Substitutions in a minibinder against a Neptunomonas receiver domain protein

The target is a response regulator receiver domain-containing protein from Neptunomonas.

Target sequence: MNNTLLIVDDSRVSRMILSKVFSSLASDWTVIEAENGEGAIQQAEKHQPSLIIMDLNMPLLNGLDAALILKPKMPNTTFVILTADIQESSKAKVNSLGIHFIEKPITESVVQQALEFWSTEHV

Starting binder sequence: QSSREERRQRIARHLEILMEILEEFEEAHEEMDDSGDSDDDRRENAEVIYYLYAEIISAEEQLKAFDQ

The two are predicted to dock like this:
Amino acid sequence: MNNTLLIVDDSRVSRMILSKVFSSLASDWTVIEAENGEGAIQQAEKHQPSLIIMDLNMPLLNGLDAALILKPKMPNTTFVILTADIQESSKAKVNSLGIHFIEKPITESVVQQALEFWSTEHV
Amino acid sequence: QSSREERRQRIARHLEILMEILEEFEEAHEEMDDSGDSDDDRRENAEVIYYLYAEIISAEEQLKAFDQ
């Protein structure tokens, strides 16, 4: 059974960058996408991804709100939120809930950190 | 708390990745005339190229701010 990555971002360019970089580092993963928080919920329930990488800033249902809805339903999924800016209090609260934050922009380092969170949680 | 230089280097690497993707899309766009692809496919590809340029310009402006 192959691992599945769900990418959630309303920017097509961001999804393309993340998919390209992720596949270069983990080529045996299946990659699926969603454009918003509602789409993320639908795709996650259907495909049960191993890892969700989700942009924080999305209209209506933001990435943190979507992760808080999904986390209790998907205890075996690693959740990573991408943010342009990290706040200390928000980071501490989110980490205690098992939701990880990584600072943008998207590079190999971002994907490597996300894979390390996944690897630590699935050993 | 990344250093200023580490943040600059992350933006620079991100820009390099955008430019690699742009090159792939520009090559595909040139090939569409030879493959008989639909006008809708060409329009979609051109839109992606447009948004890639916009992201590249944004990354370049962020890098200029570090050089000020």

None of these binders has been made or tested, so every structure and binding outcome here is computed rather than measured.

1. The starting binder is our first template, the best design so far against which a variant is judged. Its R10, in helix 1, forms a salt bridge with target E103 and rests against target P105. With R10A, would the binder be expected to hold on more firmly? Result: Yes, more firmly, and this variant becomes the template. Alanine gives up the salt bridge but still touches P105. A small side chain may simply fit better against the proline ring.

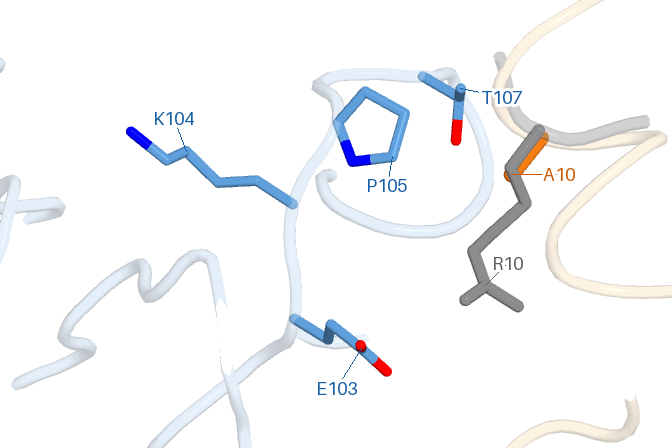
R10A beside target E103 and P105, with the old side chain in gray, the new one in orange and target residues in blue. Here and below, any dashes link polar atoms that lie close in one sampled model; the discussion ignores those that don't recur across predictions.

2. Binder I17, in helix 1, packs against target V21. Does I17T make for a better or a worse predicted binder? Result: A far worse one, and the template stays as it is. The variant has no reliable modelled position on the target. Threonine is smaller and more polar than isoleucine, so it probably covers this hydrophobic spot poorly.

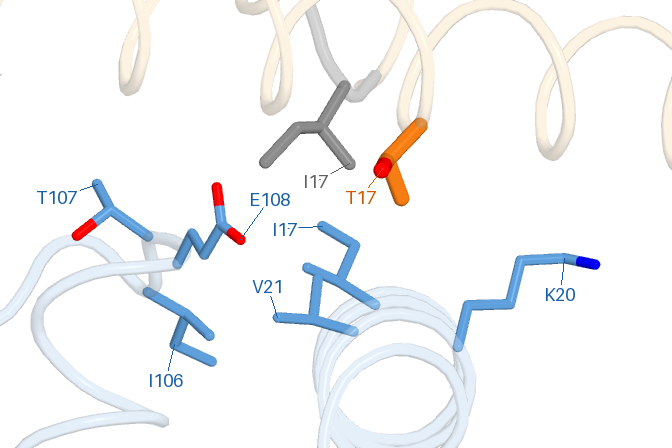
Binder substitution I17T, with target I17, V21, I106 and T107.

3. Binder R13, in helix 1, lies against target T107 and pairs with the negative charge of target E108. Should R13G be avoided? Result: Yes, predicted binding drops, so R13 stays. Glycine loses the salt bridge and only grazes T107. Binder I17 picks up contacts with target I17 and T107, but these apparently cannot make up the loss. Glycine may also loosen the helix.

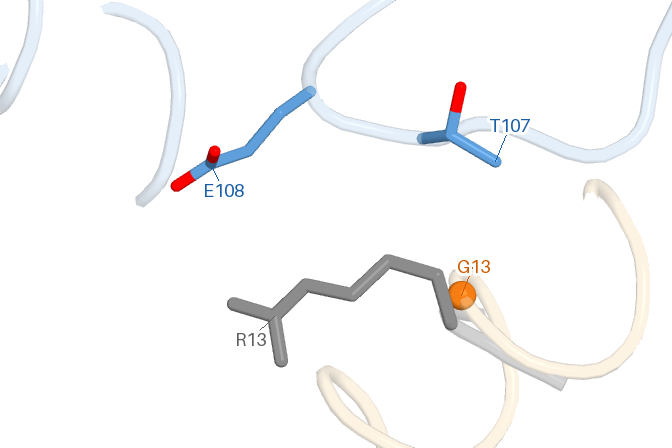
R13G, with target T107 and E108.

4. Binder S2 sits in the loop at the start of the chain and makes no lasting contact with the target. What is the expected outcome of S2M? Result: Probably improved binding, and M2 joins A10 in the template. The methionine packs against target E103, and elsewhere binder E44 gains a contact with target R12. The longer side chain likely extends the interface to a surface that serine cannot reach.

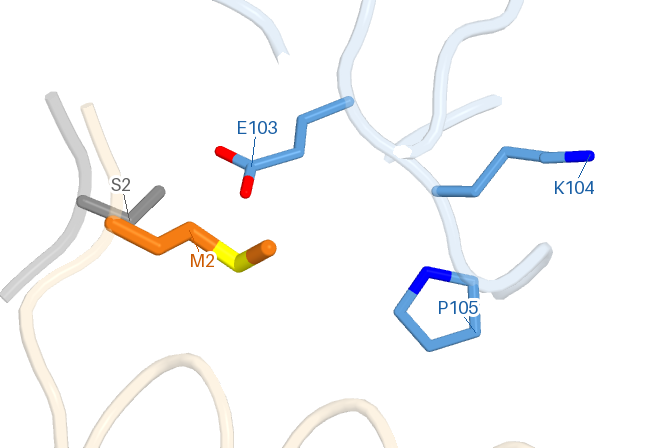
S2M, with target E103, K104 and P105.

5. Back in helix 1, binder A10 touches target P105. Is the A10I variant predicted to bind more strongly? Result: No, it appears to bind much more weakly, and alanine is kept. Isoleucine still meets P105, but binder M2 loses its contact with target E103. Extra bulk may nudge this end of the binder away, which would fit alanine also outperforming arginine here.

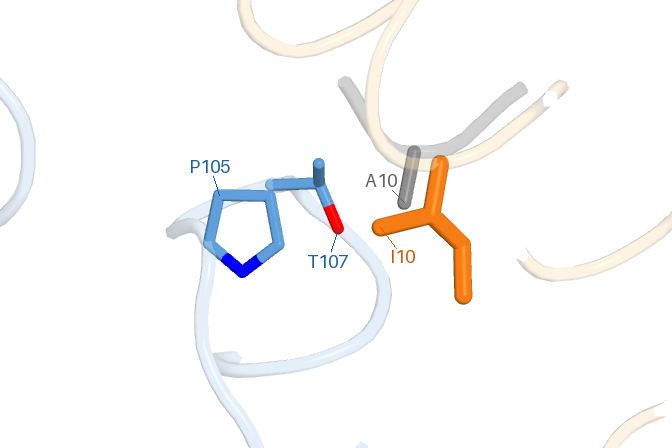
A10I, with target P105 and T107.

6. Binder E24, in helix 1, forms a salt bridge with target K20. If the E24R variant were built, would we expect it to beat the template? Result: Probably not; it is predicted to fall far short and is dropped. No convincing bound arrangement emerges. The substitution puts a positive charge opposite a positive lysine, likely turning attraction into repulsion.

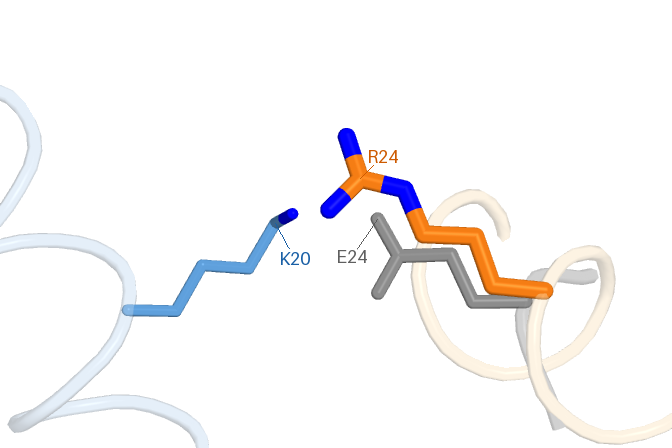
E24R overlaid on the template's pose, with target K20.

7. In helix 2, binder Y51 only brushes target V13. Would Y51T give the modelled binder a firmer hold? Result: No, it holds about as firmly as before, and the template keeps Y51. Threonine does settle against V13, but that added packing seems to bring too little to change the outcome.

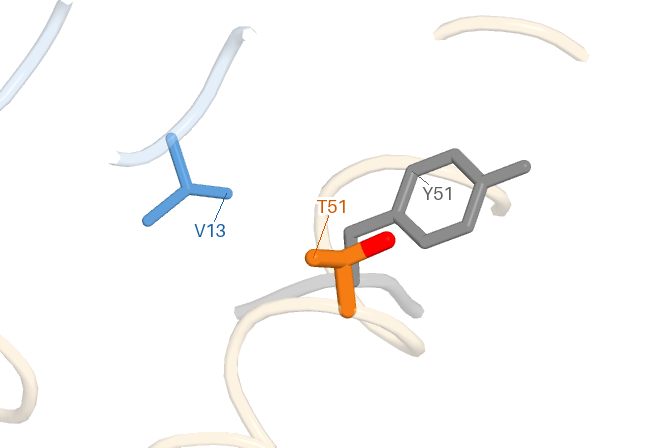
Y51T, with target V13.

8. Binder E20, in helix 1, makes only glancing contact with target K20. Is the binder predicted to be better or worse with E20G? Result: Neither; it stays comparable, and the template is unchanged. Glycine has no consistent contact with the target. Binder E24 already pairs with K20, which may be why this nearby glutamate is dispensable.

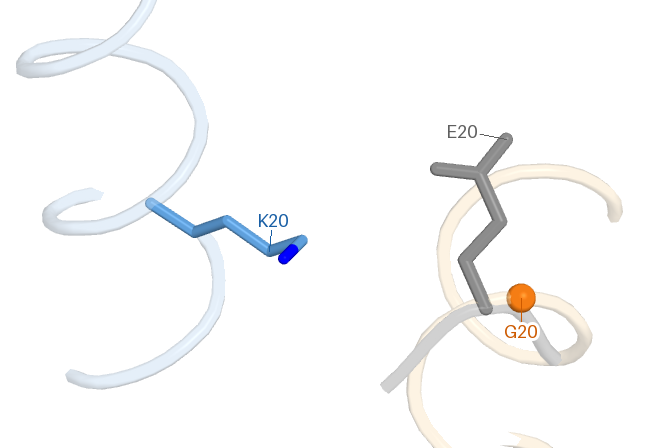
Binder substitution E20G, with target K20.

9. Binder I21, in helix 1, nestles among target M16, I17 and K20. Is I21Y a substitution to avoid? Result: Yes, computed binding drops sharply, so I21 stays. Tyrosine touches the same residues and adds a hydrogen bond to the backbone of M16. However, binder I17 shifts from target V21 to target I17, and binder E44 stops packing against target R12. The large ring probably disturbs the surrounding fit by more than a hydrogen bond can repay.

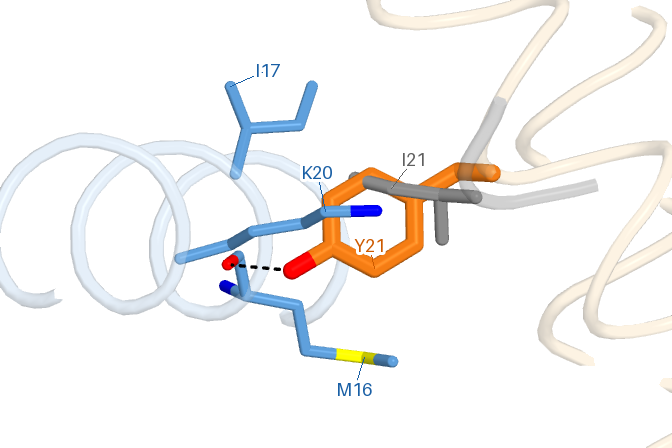
I21Y, with target M16, I17 and K20.

10. Binder V48, in helix 2, sits against target R12 and M16. What should we expect from V48W? Result: Probably greatly diminished binding, and valine is retained. The prediction cannot place this variant on the target with any certainty. Tryptophan is likely too large for the space valine fills and may hold the two surfaces apart.

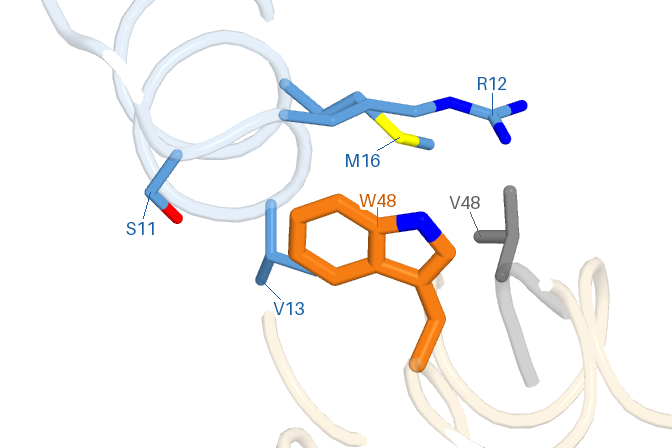
V48W, with target S11, R12, V13 and M16.

11. Binder I17 supplies helix 1's contact with target V21. Is the I17L variant predicted to bind more strongly? Result: No, it appears comparable, and isoleucine stays. Leucine preserves the V21 contact. Set beside the threonine variant, this suggests that size and hydrophobic character matter more here than where the side chain branches.

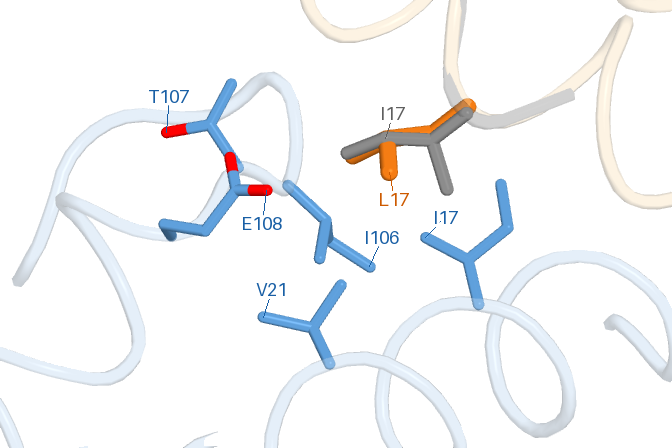
Binder substitution I17L, with target I17, V21, I106 and T107.

12. Binder H14, in helix 1, packs against target I17, P105 and I106, and hydrogen bonds to the I106 backbone. Would an H14N variant outdo the template? Result: Probably not; its predicted binding is far weaker, and H14 is kept. The model finds no dependable way to dock it. Asparagine can form hydrogen bonds, but it lacks a ring and probably cannot reproduce histidine's packing.

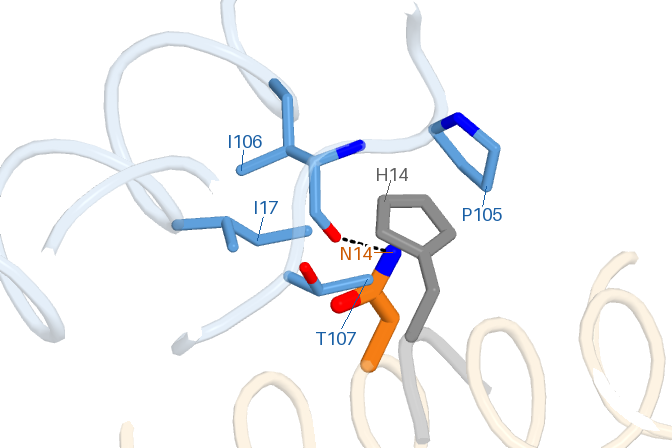
H14N, with target I17, P105, I106 and T107.

13. Binder F25, in helix 1, leans on target M16. Would F25L tighten the predicted grip? Result: No, the binder is expected to hold less firmly, so F25 remains. Leucine also touches M16, so the contacts alone do not explain the drop. One possibility is that a broad aromatic face suits methionine's sulfur-containing side chain better.

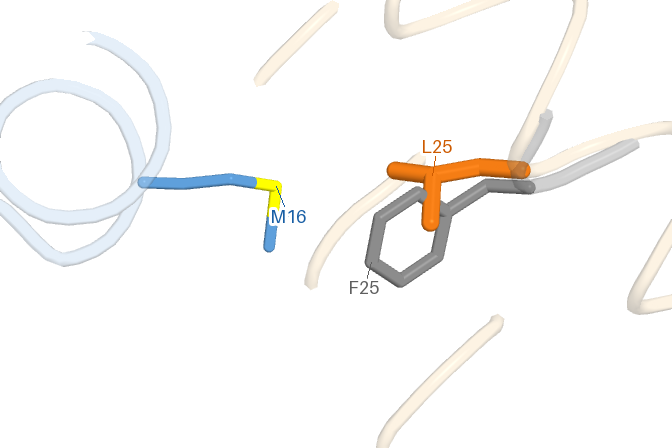
F25L, with target M16.

14. Binder H14 sets its ring among target I17, P105 and I106. Does H14W turn the template into a better or a worse binder in the model? Result: A much worse binder, and the substitution is discarded. No trustworthy complex is predicted. Being aromatic is apparently not enough, and tryptophan's fused rings may be too wide for this site.

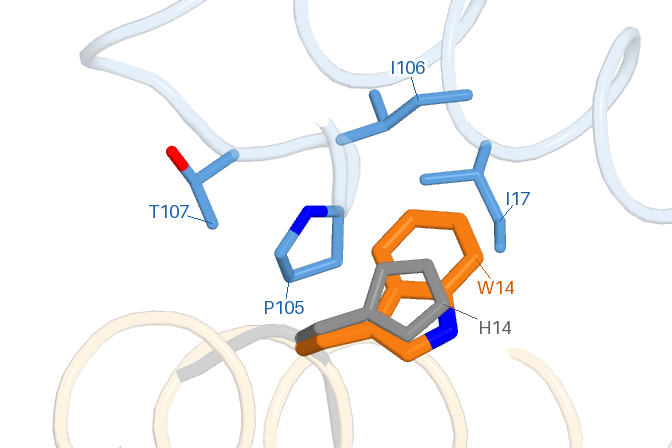
H14W overlaid on the template's pose, with target I17, P105, I106 and T107.

15. Binder I21 offers a compact hydrophobic surface to target M16, I17 and K20. Should we steer clear of I21R? Result: Yes, predicted binding falls steeply, and the template keeps isoleucine. The variant's placement on the target is uncertain. Arginine brings a positive charge to a greasy patch beside a lysine and, like tyrosine, may also be too big.

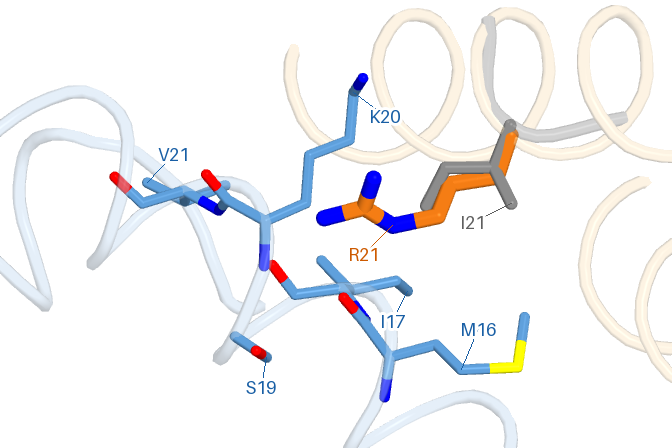
I21R overlaid on the template's pose, with target M16, I17, K20 and V21.

16. On helix 2, binder Y51 still has just a light touch on target V13. What is the expected effect of Y51E? Result: Probably improved binding, and E51 enters the template alongside M2 and A10. The glutamate forms a salt bridge with target R12. Binder E47 gains one too, while binder E44 no longer packs against that arginine. Since threonine at position 51 makes little difference, the benefit likely comes from adding negative charge rather than from removing the ring.

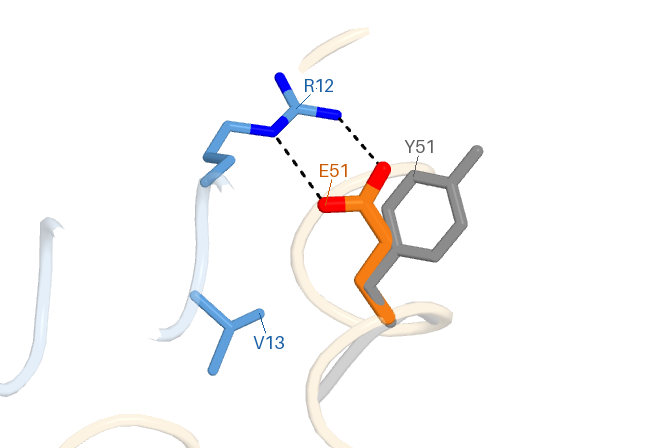
Y51E, with target R12 and V13.

17. Binder R7, early in helix 1, makes a salt bridge with target E103. Is stronger binding predicted for the R7I variant? Result: No, it appears to bind more weakly, and R7 is retained. Isoleucine makes no sustained contact with the target. It is shorter and uncharged, so the lost pairing with E103 is the likely cost.

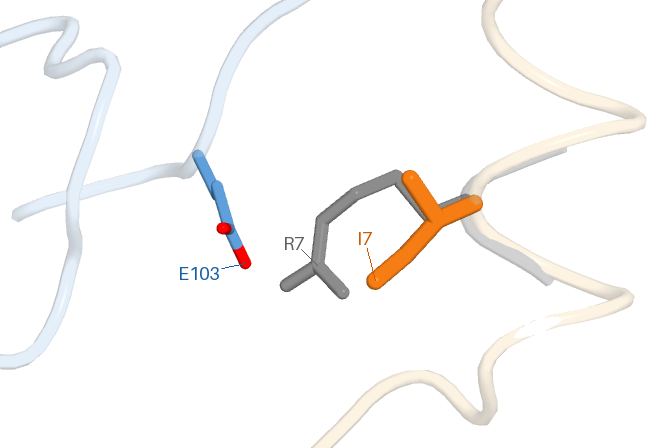
R7I, with target E103.

18. In the current template, binder H14 still contacts target I17, P105 and I106, with its hydrogen bond to the I106 backbone. Assuming H14Y were built, would it come out ahead? Result: Probably not; the two are predicted to be about even, and histidine stays. Tyrosine packs against target I17 and P105 but loses both the packing and the hydrogen bond with I106. Together with the asparagine and tryptophan variants, this suggests that a single aromatic ring matters more than that bond.

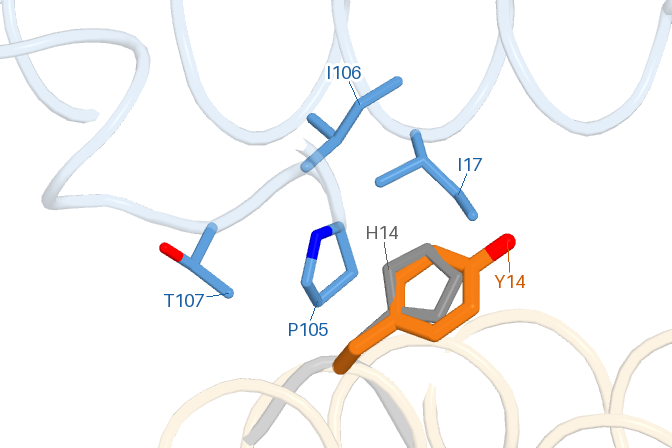
H14Y, with target I17, P105, I106 and T107.

19. Binder I11, in helix 1, rests on target P105. With I11T, would the binder be expected to hold the target more firmly? Result: No, about as firmly as before, and the template stands. Threonine only skims P105. Binder A10 and H14 also cover the proline, which may make close packing from position 11 less important.

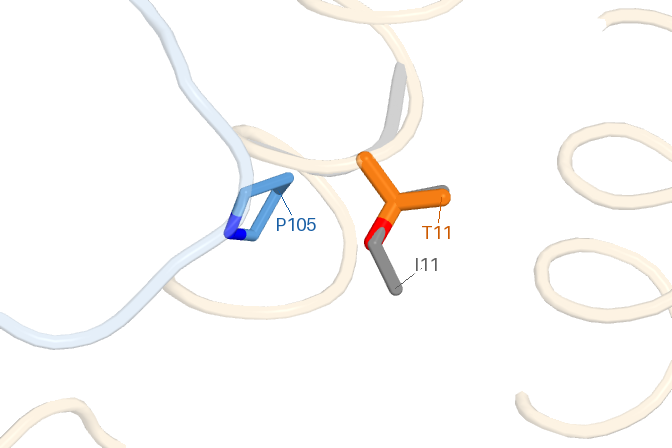
I11T, with target P105.

The best design overall is the variant from step 16, which carries S2M, R10A and Y51E. It is predicted to bind far better than the starting design, and its interface is modelled with confidence.

Final binder sequence: QMSREERRQAIARHLEILMEILEEFEEAHEEMDDSGDSDDDRRENAEVIYELYAEIISAEEQLKAFDQ

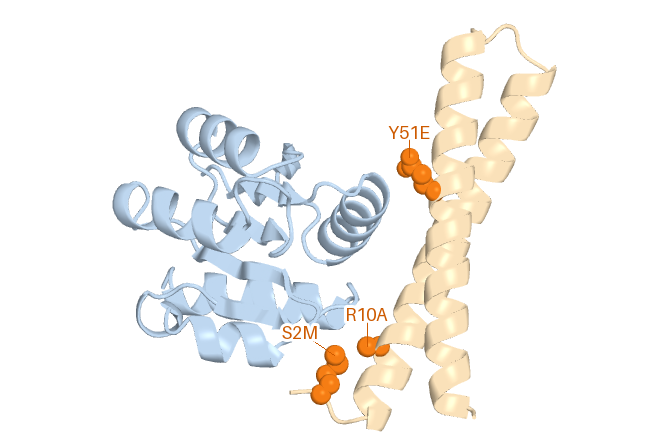
The whole final complex, with the target in pale blue, the binder in pale orange and the side chains from S2M, R10A and Y51E as orange spheres.

So what does this target want from a binder? The predictions favor closely fitted hydrophobic side chains over target M16, I17 and V21. On the binder, that means isoleucine or leucine at position 17, isoleucine at 21, phenylalanine at 25 and valine at 48. Binder L18 and L52 also pack in this region, though no variant tests them. Beside target P105, the predictions favor a small residue at binder position 10 and a single aromatic ring, histidine or tyrosine, at 14.

Around this core, they favor complementary charges: binder R7 with target E103, binder R13 with target E108, binder E24 with target K20, and binder E44, E47 and E51 with target R12. A methionine at binder position 2 adds packing at the edge, while positions 11 and 20 tolerate the substitutions tried.

The changes to avoid on the binder, according to the predictions, are extra bulk at 10, 21 or 48, a small polar residue at 17, asparagine or tryptophan at 14, leucine at 25, removal of the arginine at 7 or 13, and a positive charge facing target K20.